# An antibody against the acidic helical face of a muconolactone isomerase domain

An antibody binding this site had to cover exposed hydrophobic side chains on neighbouring helices while accommodating the carboxylates scattered among them, which are costly to bury without a partner. The target was a muconolactone isomerase domain-containing protein from Candidatus Methanomassiliicoccus intestinalis. Nothing was measured in the lab: the structures and the effect of each substitution were computed predictions.

Target sequence: MKFLALMKINNDGIGNNDEENRKILTEKIIPGLKILESWEADGKLEGGLFHGQRSAVLIVEAESLDELDGMMETLHLNGAFDADIIELQPISDALAKDEEVLKTLDSSDA

Starting antibody Fv: VH: QVQLQQSGAELVRPGTSVKVSCKASGYTFTFFPYEWIKQRPGQGLEWIGVIEIVIGNTNYNEKFRVKATLTADKSSSTAYMQLSSLTSDDSAVYFCARAFLHYWGQGTLVTVSA VL: DIVMTQAAPSVPVTPGESVSISCRSSKSLKRGGGDNYLFWFLQRPGQSPQVLIYRDTKRASGVPDRFSGSGSGTAFTLRISRVEAEDVGVYYCMQKLDSTKTFGSGTRLEIK

The predicted pose of the binder on its target:
Amino acid sequence: MKFLALMKINNDGIGNNDEENRKILTEKIIPGLKILESWEADGKLEGGLFHGQRSAVLIVEAESLDELDGMMETLHLNGAFDADIIELQPISDALAKDEEVLKTLDSSDA
Amino acid sequence: QVQLQQSGAELVRPGTSVKVSCKASGYTFTFFPYEWIKQRPGQGLEWIGVIEIVIGNTNYNEKFRVKATLTADKSSSTAYMQLSSLTSDDSAVYFCARAFLHYWGQGTLVTVSA
Amino acid sequence: DIVMTQAAPSVPVTPGESVSISCRSSKSLKRGGGDNYLFWFLQRPGQSPQVLIYRDTKRASGVPDRFSGSGSGTAFTLRISRVEAEDVGVYYCMQKLDSTKTFGSGTRLEIK
């Protein structure tokens, strides 16, 4: 199954001054990005970060939402990002469903 | 097949240390963090902490911060928990689990006895 | 830490009937306006815990549809319909909203 992960910086990723921001960058943001880079290199995910904001979009293939939740825990542990997860269906499945609905509607006219 | 195989039961003396292992198989070890859970006989579950494998960062329940040390070895796909300065309160079954706790090891009984 | 409360230490049930197990959190378990990060586990005698419900309402793989979770505010319920003999064990709720995970004290399901 494919999942969309919409990632957004959380409170742990925002500092109030340069010293806090340096600490957050070295302890959270860079470690989180290294994990994403490692997973991308190993073929577990694809996607990228937005220009000009601390957000990312990732497409991840996993056997279940349970498996994906476990993977995303790593990013929350080390990074400054929370993820919203959205299950995707293949376009072909959506098409097949609507073609079947159309057949049902046509049959009910008889 | 996802599997977490833990090391065998330990009988140890007070004041010593013990190291429990948790070997992962059936998937890529570095894709998930690993959690450790304590269960004393006839009692409930306590979360000890978690380790992620790519960098090795840890987060601990404050109750266990000085008691437990979590490590991992990428080359053997094995997570470890070391318990130090053992007392009778440390006698328990210790579980490892893959994050979101969907896959659990079989548990390792640690008995601290004079 | 978020405190998870299971007020009932045990619940008796007759096989074939339905039962509800309650859990309450000390604060909201929602993240980002989404799902409640509330989980239900079953530990059968002599076994490791197994997840039944994740994110308040979603059944884990292989869990029968007679298990269902629901939540409102800080109150959460696991419902088991048509209870079977293999449902005997201790049921735990758990939160995963914070970096530190906390379990409820457990509720033992007893077949009469």

HC and LC mark heavy- and light-chain residues, numbered sequentially along each chain. Each mutant was made from the best design so far and compared with it.

## The heavy-chain loops and the light-chain framework

The predicted affinity conferred by HC F31→Y/F100→G exceeded that of the starting design. In CDR-H1, HC F31 had lain against target W39, D42, K44 and M71. Tyrosine kept the ring against W39 and K44 and added a hydrogen bond to D42, as its hydroxyl allows, while its backbone bonded to target T74. In CDR-H3, HC F100 had rested on target D69 and G70, which glycine only grazed. Either a new polar partner or relief of crowding could have helped, and the two cannot be separated here. Both substitutions were carried forward.

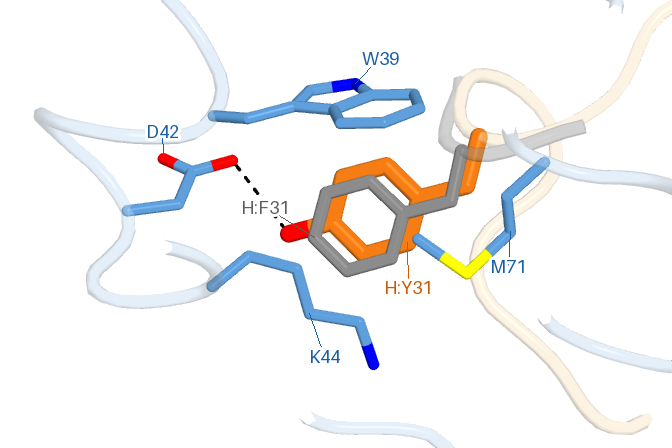
HC F31→Y beside target W39, D42, K44 and M71, with the old side chain gray, the new one orange and target residues blue. These views use one predicted model apiece and draw its polar contacts as dashes; a bond that most other predictions lack is treated as absent in the text.

The expected effect of LC Y54→S on affinity was detrimental. This framework tyrosine had covered target L65 and D66. Serine made a hydrogen bond to D66 but gave up the packing, and HC Y31 lost its bonds to target D42 and T74. A small polar group was apparently no replacement for the ring's surface, so tyrosine stayed.

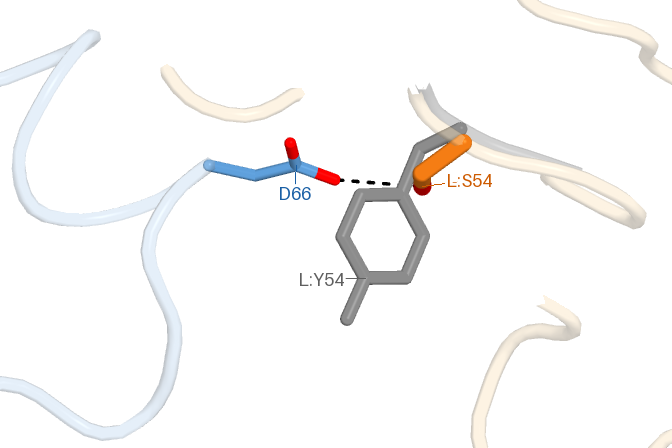
LC Y54→S near target D66, with the old binder laid onto the new pose.

## CDR-H1 and its neighbouring loops

The predicted effect of HC T30→I/Y31→S was much weaker binding. HC position 30 made no lasting contact as either threonine or isoleucine. Serine at HC 31 only skimmed target W39 and K44 and did not bond to D42. Loss of the ring was the more obvious suspect, although this pair alone could not clear the isoleucine.

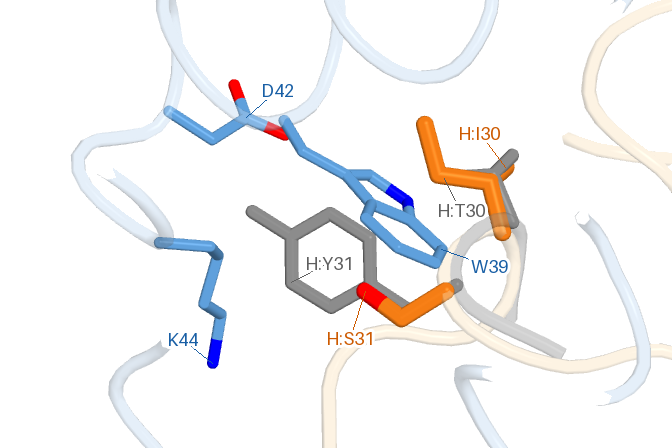
HC T30→I/Y31→S with target W39, D42 and K44.

The model suggested that HC F32→W left affinity lower than before. Phenylalanine had fitted against target E67, G70 and M71, where the glycine's lack of a side chain lets a ring approach the helix closely. Tryptophan kept E67 and G70 but lost M71, and the antibody shifted. The larger indole probably could not sit in the same way.

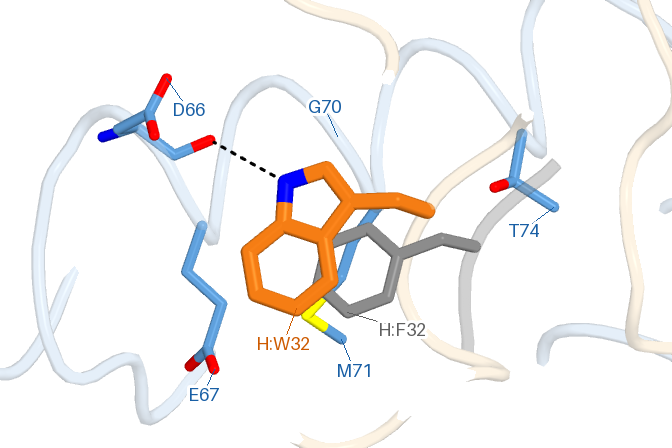
HC F32→W with target D66, E67, G70, M71 and T74.

Compared with the best design so far, the binder carrying HC E52→Y/LC G32→L showed a large predicted loss of affinity. HC E52, in CDR-H2, had lain against target T74 and H76, while LC G32, in CDR-L1, had brushed target D82. The mutant could not be placed reliably on the target, so there were no new contacts to interpret. Both substitutions added bulk, and either might have been responsible.

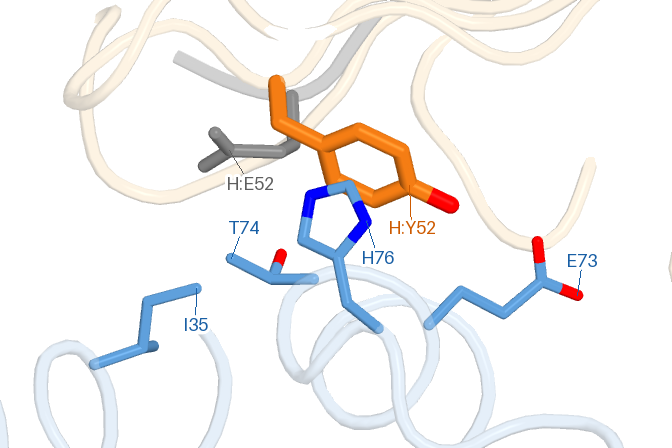
HC E52→Y with target I35, E73, T74 and H76, the mutant laid onto the earlier design's pose.

Against the best design so far, HC F32→M was predicted to bind far more weakly. Like tryptophan, methionine reached target E67 and G70, missed M71 and shifted the pose. With both a larger ring and a flexible chain falling short, the site seemed to need the particular shape of a phenyl ring, beyond mere hydrophobicity.

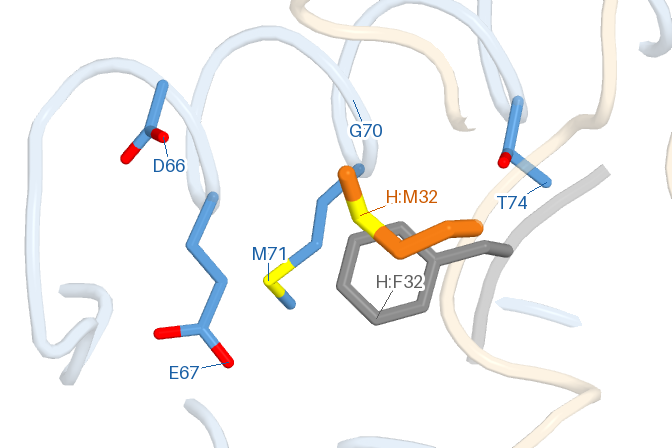
HC F32→M with target D66, E67, G70, M71 and T74.

## CDR-H3 and CDR-H1 at the target's carboxylates

The computed affinity conferred by HC G100→W trailed far behind that of the best design so far. Glycine had sat just off target D69, G70 and E73, and with tryptophan no credible binding pose emerged. A broad, rigid ring system plausibly had too little room against this helix, though the starting design had accommodated the smaller phenylalanine.

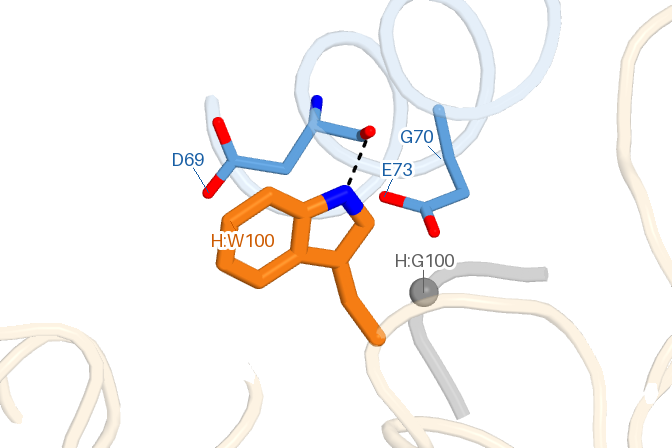
HC G100→W with target D69, G70 and E73.

For HC H102→Y, the predicted effect on affinity was strongly detrimental. This CDR-H3 histidine had both touched and hydrogen-bonded to target D66. Tyrosine kept the contact without the bond, and more distant contacts also went, including HC I55 with target I35. Tyrosine can donate a hydrogen bond, but its hydroxyl lies farther out than the imidazole nitrogens, so the geometry probably no longer suited the carboxylate.

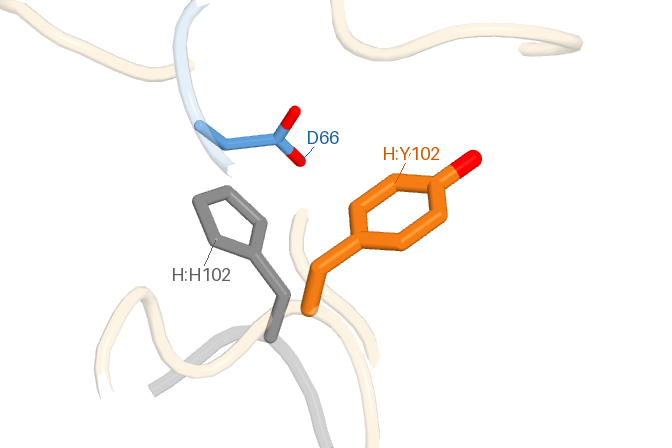
HC H102→Y with target D66.

The expected consequence of HC Y31→E was weaker binding. Glutamate preserved the backbone bond to target T74 but lost the packing on W39 and K44, and it put a negative charge beside D42, where tyrosine had offered a hydrogen bond. Repulsion and lost surface probably both counted, and no salt bridge to target K44 formed in compensation.

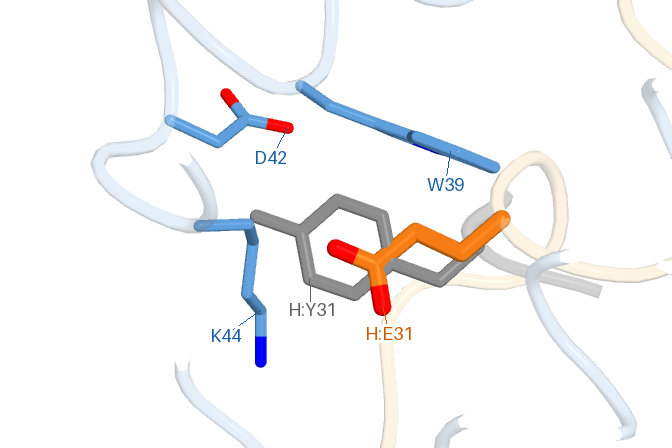
HC Y31→E with target W39, D42 and K44.

The model suggested that HC G100→R left affinity about where it was. Unlike glycine, arginine lay along target D69 and formed a salt bridge with it. The pose shifted, however, and HC F32 lost target M71, so the gain may have been offset. A long side chain was evidently tolerable here when flexible and positively charged. Glycine was retained.

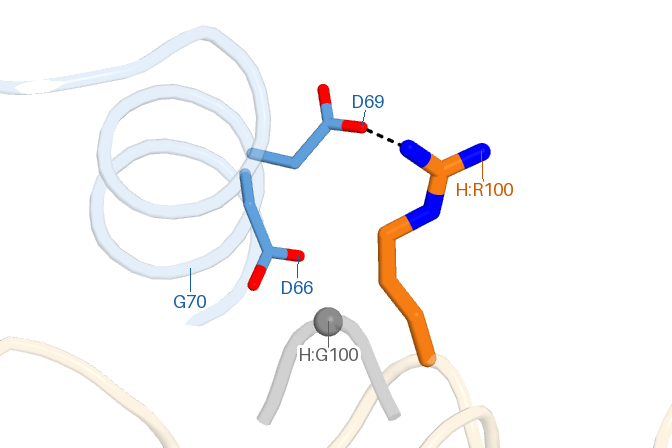
HC G100→R with target D66, D69 and G70.

Relative to the best design so far, the binder carrying HC Y31→G showed a large computed loss of affinity. Glycine made only glancing contact with target W39, M71 and T74, the bond to D42 was gone, and the antibody shifted. This single substitution showed that the side chain mattered, and it supported the same reading of the earlier serine. Glutamate may have cost less because it retained some bulk and the backbone bond.

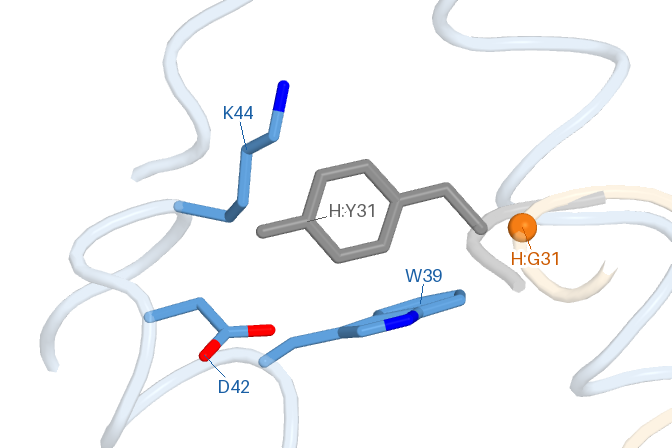
HC Y31→G with target W39, D42 and K44.

## The CDR1 loops around target E73 and T74

Set against the best design so far, LC Y37→W gave stronger predicted binding and was carried forward. This CDR-L1 residue hardly met the target in either form: tyrosine grazed D69 and tryptophan grazed E73. Elsewhere, HC E52 moved from target H76 to L77, HC N57 bonded to target N78, and LC R31 bonded to target H76. The indole may have acted indirectly by repositioning the loops, but its own contacts did not explain the gain. The HC Y31 backbone bond to target T74 disappeared, so that bond was apparently dispensable.

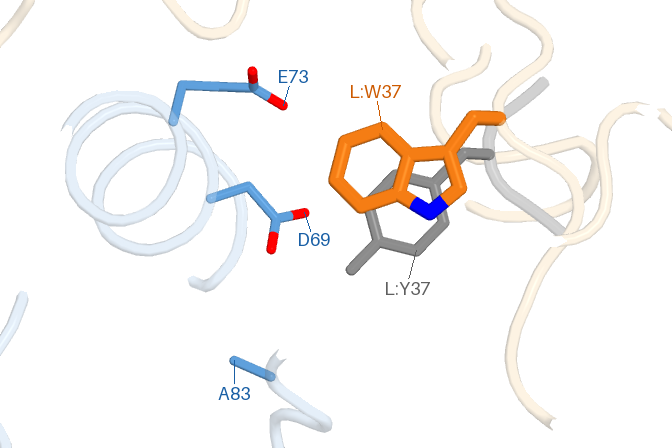
LC Y37→W with target D69, E73 and A83.

The predicted affinity conferred by HC P33→A surpassed that of the best design so far. Proline, in CDR-H1, had rested on target E73 and T74. Alanine stayed against T74 and added a backbone hydrogen bond to it. Proline has no amide hydrogen to donate, so freeing that group was a plausible source of the gain. HC H102 also picked up a hydrogen bond to target D69, and HC E52 met target I35. Alanine was carried forward.

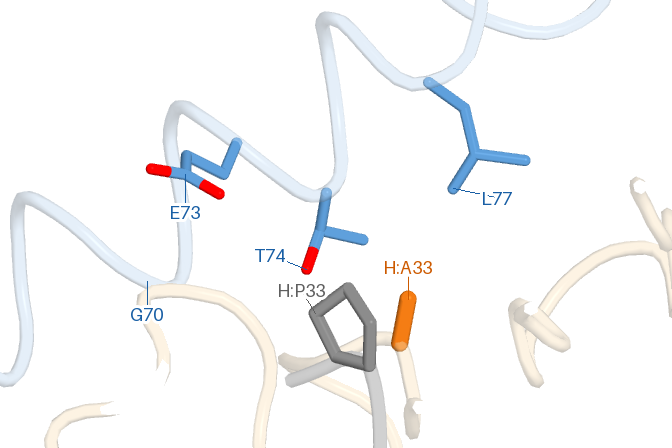
HC P33→A with target G70, E73, T74 and L77.

## The light-chain rim

No appreciable effect on affinity was expected from LC G32→S. Where glycine had only brushed target D82, serine formed a hydrogen bond to it. At the edge of an interface, such a bond may do little more than replace one to water. The substitution was not kept.

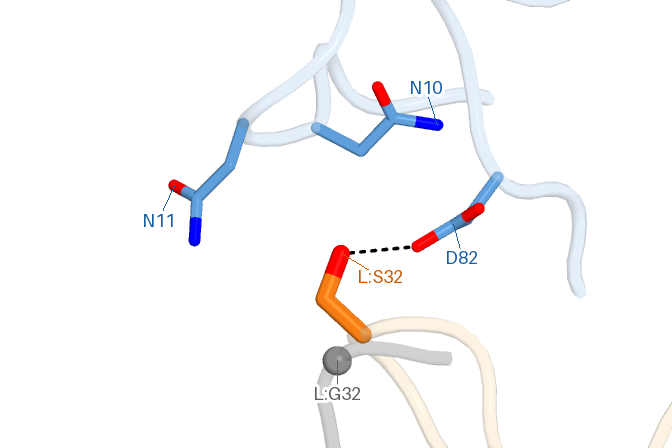
LC G32→S with target N10, N11 and D82.

With LC R55→S, binding was predicted to be neither stronger nor weaker. The CDR-L2 arginine had formed a salt bridge with target D69, whereas serine made no persistent contact. New interactions, LC S61 with target D66 and LC K101 with target E73, may have compensated. Arginine stayed, but as at HC 100, a salt bridge to D69 made little net difference.

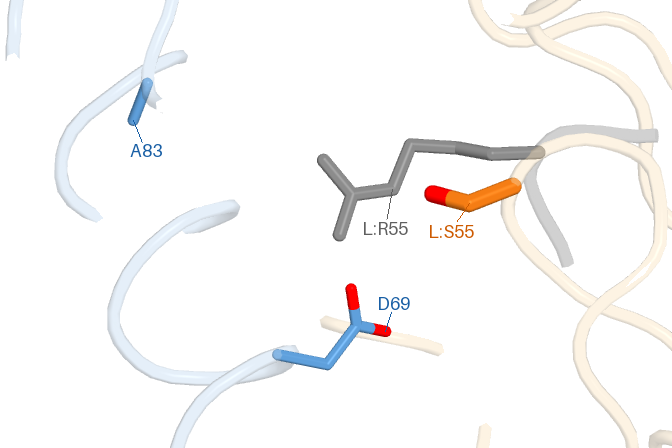
LC R55→S with target D69 and A83.

The model suggested that LC S99→E left affinity essentially unchanged. The CDR-L3 serine had no regular partner, and glutamate came only to the fringe of target K28. The opposite charges were probably too loosely associated to matter, and serine was retained.

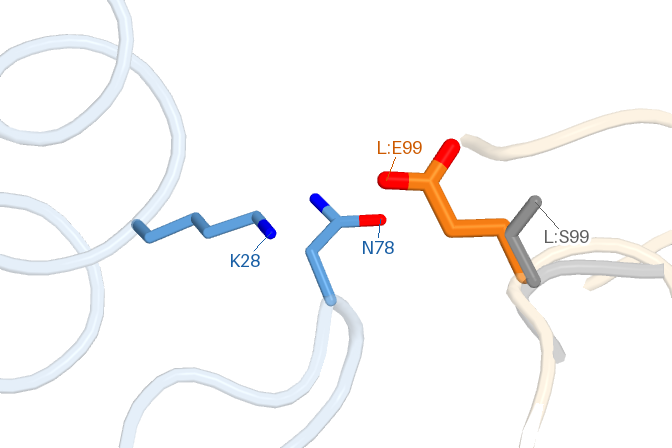
LC S99→E with target K28 and N78.

## What the target wants from a binder

The best design overall carried HC F31→Y/P33→A/F100→G and LC Y37→W. It was predicted to bind far better than the starting antibody, with a confidently modelled interface.

Its sequence: VH: QVQLQQSGAELVRPGTSVKVSCKASGYTFTYFAYEWIKQRPGQGLEWIGVIEIVIGNTNYNEKFRVKATLTADKSSSTAYMQLSSLTSDDSAVYFCARAGLHYWGQGTLVTVSA VL: DIVMTQAAPSVPVTPGESVSISCRSSKSLKRGGGDNWLFWFLQRPGQSPQVLIYRDTKRASGVPDRFSGSGSGTAFTLRISRVEAEDVGVYYCMQKLDSTKTFGSGTRLEIK

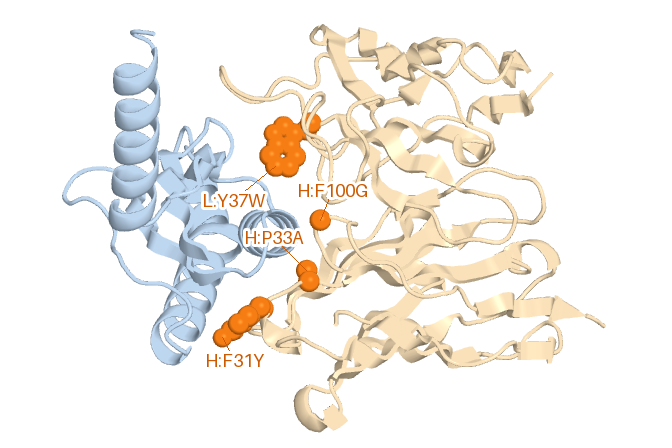
The whole final complex, with the target pale blue, the binder pale orange and side chains that differ from the start as orange spheres.

The predictions favored an interface built on two CDR-H1 rings: tyrosine at HC 31, covering target W39, K44 and M71 and bonding to D42, and phenylalanine at HC 32, fitted over target E67, G70 and M71. Next to them, they preferred alanine to proline at HC 33, with its backbone bonded to target T74. Along the acidic helix they favored histidine at HC 102 for target D66 and D69, tyrosine over serine at LC 54, and glycine at HC 100, where arginine did about as well. Tryptophan was preferred at LC 37 for reasons that remained unclear. HC V50, V54 and I55 supplied hydrophobic contacts and LC K96 paired with target E73, but none of these was varied.

The predictions argued against a small or acidic residue at HC 31, tryptophan or methionine at HC 32, tryptophan at HC 100, tyrosine at HC 102, and enlarging HC 52 and LC 32 together. Despite the target's acidity, an extra salt bridge or peripheral hydrogen bond brought little predicted benefit, and well-fitted rings and accurately placed hydrogen-bond donors appeared to count for more.